The target is an AraC-type DNA-binding protein from Hyphomicrobiales.

Target sequence: MSIMIAQSLENNRQAPAQPMGTPVPADNQVTQLLLQAMSLVGHDASTAIDFMRRASALAANEQPFAERHDTIPLHAPGGLAPWQVKRSRRFIEDNLAGRISIDDLAKLTRLSPSYFCAAFRASFGTSPHDFVCRCRVDLAKRLMMETEAPLCEIALDSGFADQSHLSRVFRRVTGTTPAAWRRTCRTS

Starting binder sequence: SPNYSPAYVEDLFEGFLEEALEGLPDEEANAAFTEAFMWHRRQGDSHQFLITFLGAFIDYMRRRRQ

None of these binders was made or assayed, and all structures and binding effects are predictions.

## Variant 1

The combination of L12W, F37L and F57I was predicted to impair binding. In the parent sequence, binder L12 lay against target R110, F37 against target L34 and M38, and F57 against target V41. The variant could not be placed reliably. Shrinking both phenylalanines may have loosened hydrophobic packing, or tryptophan may have been too bulky.

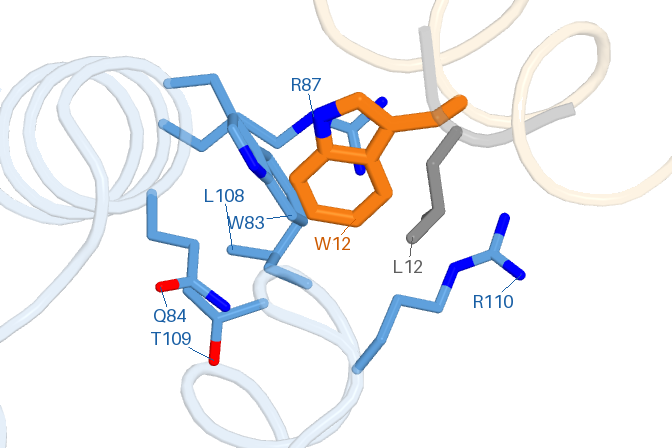
L12W overlaid on the parent pose near target W83 and R110, with the old side chain gray, the new one orange and target residues blue. Each close-up shows one of several predicted models, with close polar atoms joined by dashes; a bond that most other predictions lack is treated as absent in the text.

## Variant 2

N30H with G44R was expected to reduce affinity. Binder N30 had only grazed target V41, and loop residue G44 had no persistent contact. These contacts did not explain the decline, and the variant's binding mode was uncertain. Replacing a flexible glycine may have strained the loop.

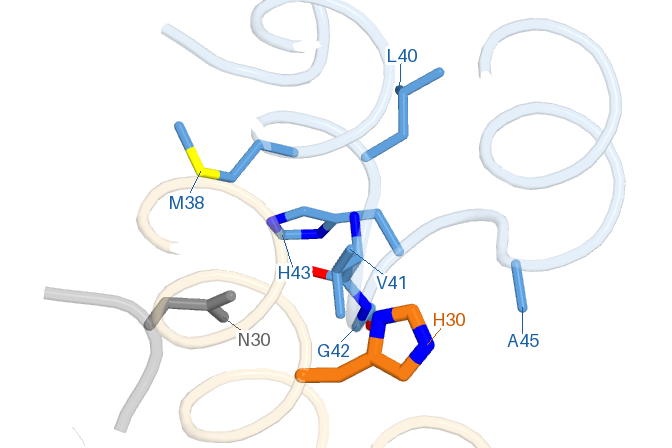
N30H superimposed on the parent pose, near target M38 and V41.

## Variant 3

D11L, L12E and A20G were predicted to be tolerated, but offered no gain and were not retained. In a shifted pose, binder position 12 moved from target R110 to W83, L11 brushed target R110, and position 20 remained in marginal contact with target K86. Binder R62 lost its packing with target A45. Leucine therefore appeared dispensable at position 12, at least in this combination.

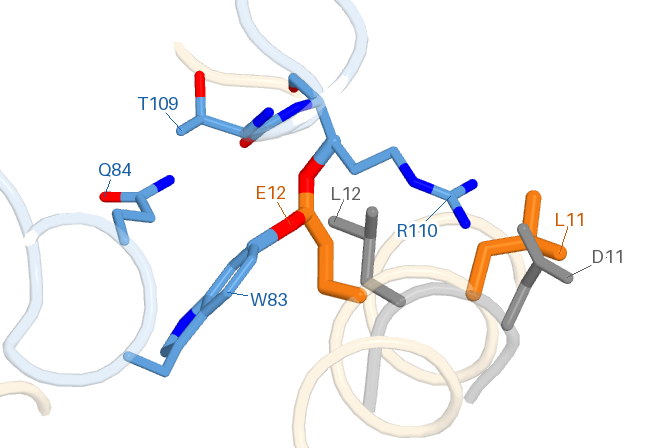
L12E and D11L with target W83, Q84, T109 and R110.

## Variant 4

Introducing F16V and E35V was predicted to be damaging. Binder F16 had rested on target W83, whereas E35 scarcely reached target P82. No dependable pose emerged. Valine cannot cover an indole ring as phenylalanine can, making lost aromatic packing a plausible cause, although the mutations were not separated.

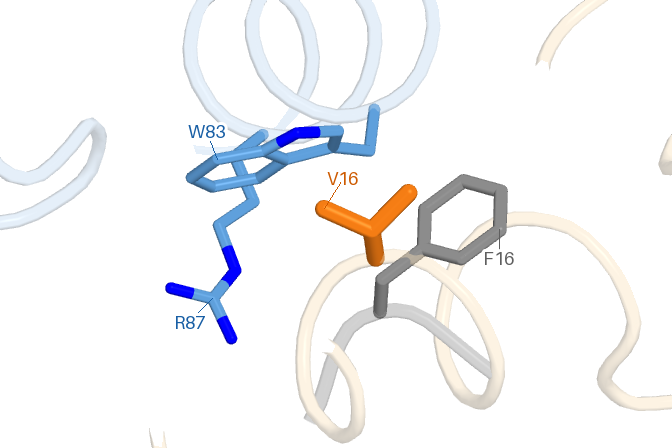
F16V placed on the parent pose, beside target W83 and R87.

## Variant 5

Lower affinity was expected for S5Q, A36V and Q43I together. Of the original binder residues, only A36 had a steady contact, against target P82. The new complex was poorly defined. Branched valine may have fitted less well against the proline or destabilized the second helix.

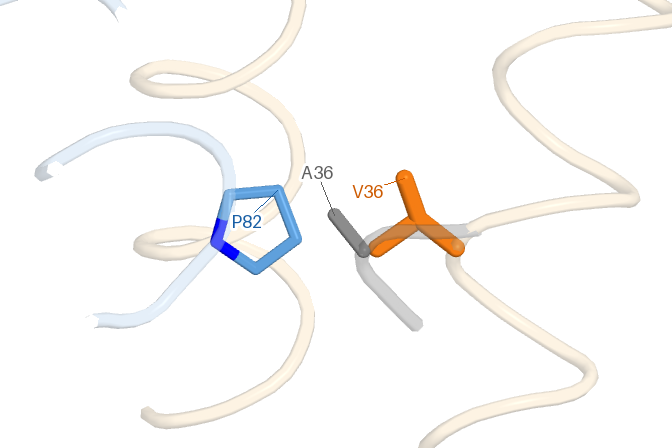
A36V overlaid on the parent pose, next to target P82.

## Variant 6

E19S and S46I were predicted to impair binding. Binder E19 had formed a salt bridge with target R87, while loop residue S46 had no stable partner. Short, neutral serine cannot preserve that charge pairing, but without a reliable pose its effect could not be distinguished from that of a hydrophobic residue in the loop.

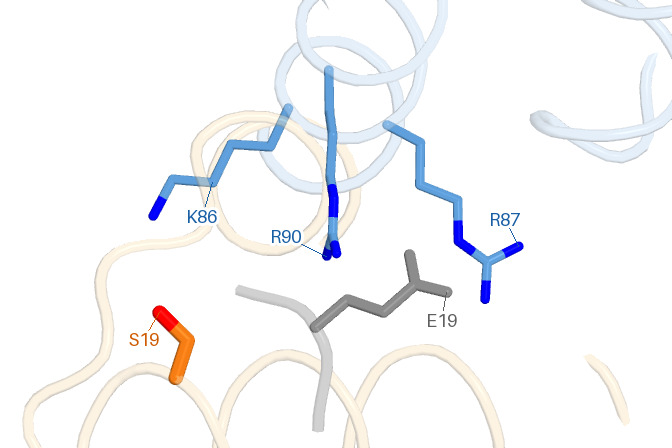
E19S superimposed on the parent pose, with target K86, R87 and R90.

## Variant 7

The variant carrying S5T, F33W and F49M was expected to have reduced affinity. Binder F33 had packed against target M38 and F49 against target F65, while S5 made no lasting contact. The variant's placement was uncertain. Crowding by the larger tryptophan and loss of the aromatic pairing at position 49 were both possible explanations.

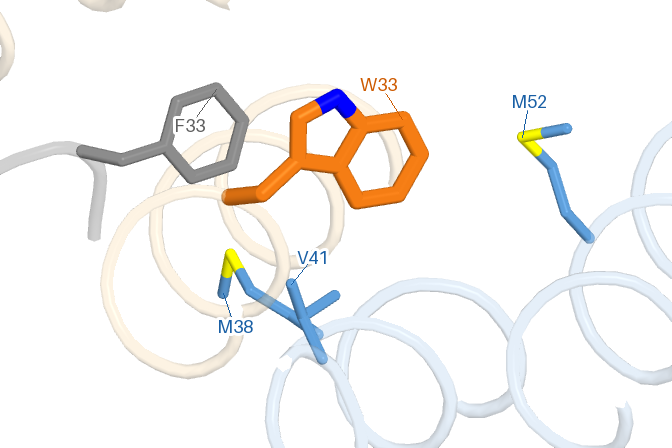
F33W placed on the parent pose, among target M38, V41 and M52.

## Variant 8

Q43V combined with H47Y was predicted to be damaging. Binder Q43 had no steady contact, but H47 hydrogen-bonded to target E62 and the backbone of target D27, packing against both and against target V30. No trustworthy pose was obtained. The longer tyrosine probably could not reproduce histidine's hydrogen-bond geometry.

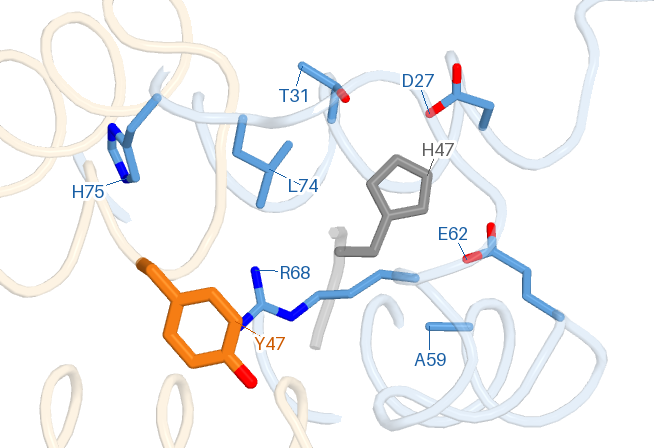
H47Y overlaid on the parent pose, near target D27, T31 and E62.

## Variant 9

Together, F33L and F49L were predicted to impair binding. They removed the binder rings that had met target M38 and F65, respectively, and left the binding mode unresolved. Because leucine is also hydrophobic, the result suggested that size or aromatic shape mattered at one or both positions.

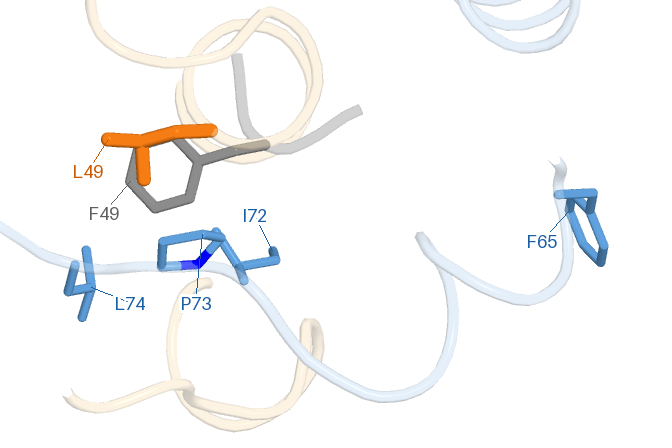
F49L with target F65, I72, P73 and L74.

## Variant 10

A20N, W39R and Q43R were expected to leave affinity about unchanged, and the parent sequence was kept. Binder position 39 lost its packing against target L80, A81 and P82, and position 20 its faint contact with target K86. None of the new side chains engaged the target consistently. The binder adopted a different pose, so the result did not show that tryptophan was expendable in the original one.

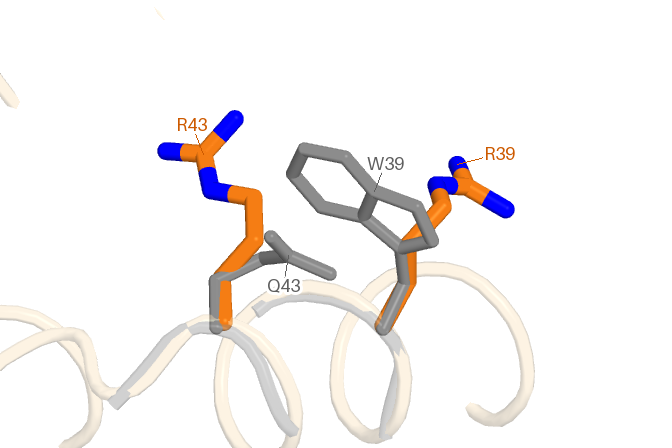
W39R and Q43R, with the parent binder overlaid on the new pose and no target residue near enough to draw.

## Variant 11

A20E, N30H and M38E were predicted to improve binding greatly, and all were carried forward. In a shifted pose, binder E20 formed a salt bridge with target R87, where alanine had merely brushed target K86. Binder H30 packed against target M38 and hydrogen-bonded to its backbone. The binder's own position 38 stayed in slight contact with target L35, and its I51 lost contact with target S56.

The added charge pair and hydrogen bond plausibly contributed, but no mutation was isolated. N30H had also appeared in variant 2, suggesting that its effect depended on context or that G44R caused that decline.

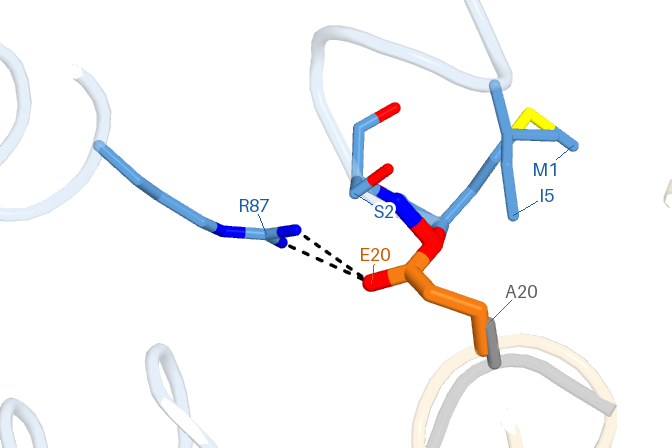
A20E near target M1, S2, I5 and R87, with the parent binder superimposed on the new pose.

## Variant 12

L50E with F57D was expected to reduce affinity sharply relative to the new parent sequence. Binder L50 had lightly touched target L34, and F57 had covered target V41. The variant had no well-defined pose. Carboxylates are costly to bury against nonpolar side chains, and they may also have disturbed the binder's own helix packing.

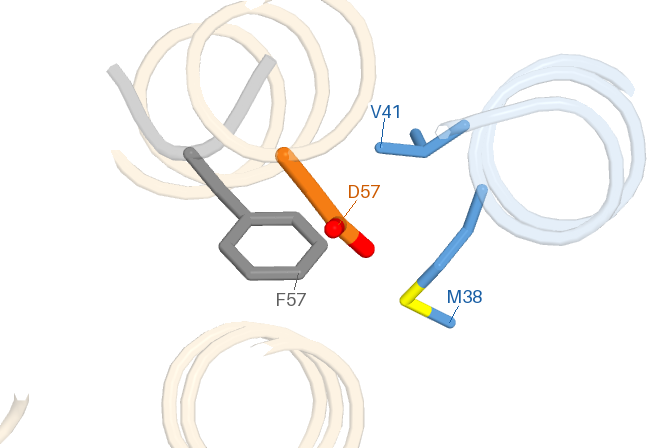
F57D placed on the parent pose, beside target M38 and V41.

## Variant 13

E19V and E27D were predicted to be advantageous, and this variant became the parent sequence. Binder E19, paired with target R87 in the starting design, no longer held a steady contact in variant 11. Valine instead packed against target W83, K86 and R87, presumably using the indole and the nonpolar stems of the basic residues. The pose shifted, and binder E18 gained a salt bridge with target R87. Position 27 had no persistent contact before or after, so any contribution from it was probably indirect.

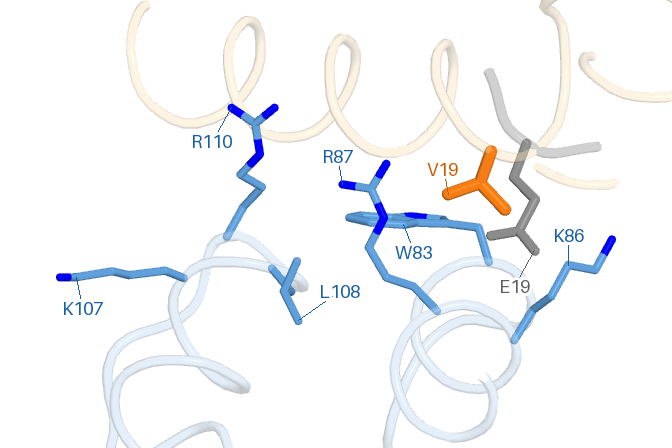
E19V with target W83, K86, R87 and R110.

## Variant 14

V19E and Q43R were expected to enhance affinity, and both were retained. After another shift in pose, the restored binder E19 kept valine's packing partners and added salt bridges with target R87 and R90. Binder R43 hydrogen-bonded to target Y115, whereas glutamine had only skimmed target G78. Binder G15 also gained a backbone hydrogen bond to target R87, and W39 gained packing against target G78.

E19 had lacked steady contacts in variant 11, as had R43 in variant 10, so their value probably depended on the pose and surrounding sequence.

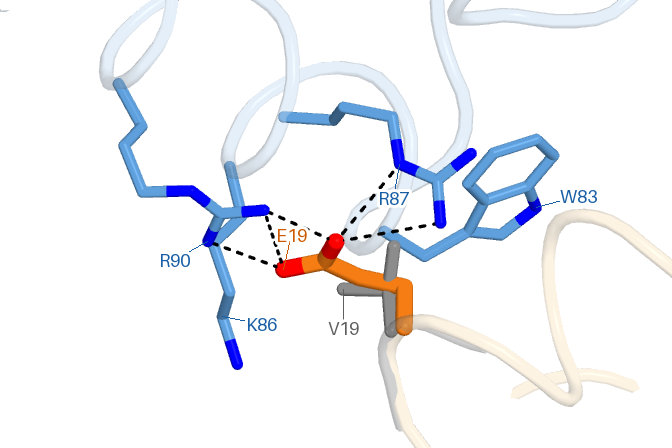
V19E with target W83, K86, R87 and R90.

## Variant 15

The pair E19D and E20D was predicted to be severely damaging. In the parent sequence, binder E19 bridged to target R87 and R90, while E20 now lay against target W83 and paired with target K86. The aspartates retained only glancing contacts. As the pose shifted, binder E18 lost its salt bridges with target R87 and R110, and W39 lost its packing with target G78. Aspartate keeps the charge but is one methylene shorter, so reach appeared important at one or both positions, although its lower helix propensity may also have contributed.

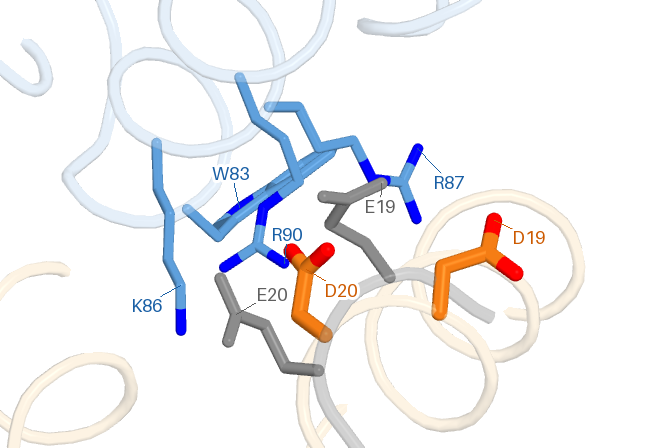
E19D and E20D with target W83, K86, R87 and R90.

## Final design

Variant 14 was the best design and was predicted to bind far better than the start. Its net mutations were A20E, E27D, N30H, M38E and Q43R.

Final binder sequence: SPNYSPAYVEDLFEGFLEEELEGLPDDEAHAAFTEAFEWHRRRGDSHQFLITFLGAFIDYMRRRRQ

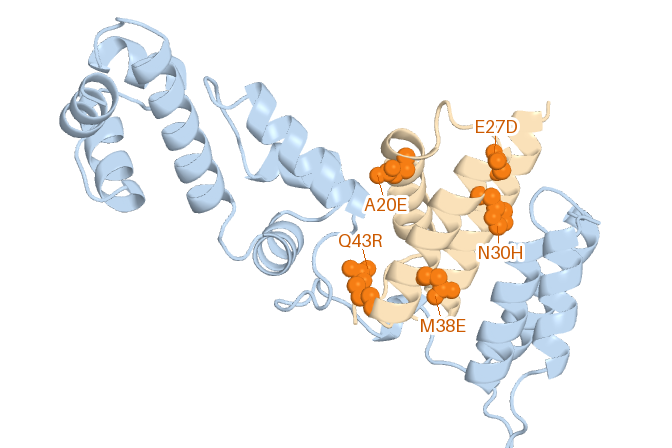
The final complex, with the target pale blue, the binder pale orange and side chains that differ from the start as orange spheres.

## What the predictions favor

The predictions favor an acidic first helix facing target K86, R87, R90 and R110. Glutamates at binder positions 19 and 20 combine salt bridges with packing against target W83, supported by the charges of binder D11, E14 and E18 and the ring of F16.

They also favor large hydrophobic side chains, notably binder F33, F37, L54 and F57, over target L34, M38 and V41. Binder W39 covers target G78 through P82, while binder H30, R43 and H47 supply hydrogen bonds to the target's M38 backbone, Y115 and E62, respectively.

Because mutations came in groups, individual preferences remain inferences. The predictions argue most strongly against shortening both glutamates at binder positions 19 and 20 or placing acids at 50 and 57. They also disfavor resizing the interface phenylalanines and replacing H47 with tyrosine.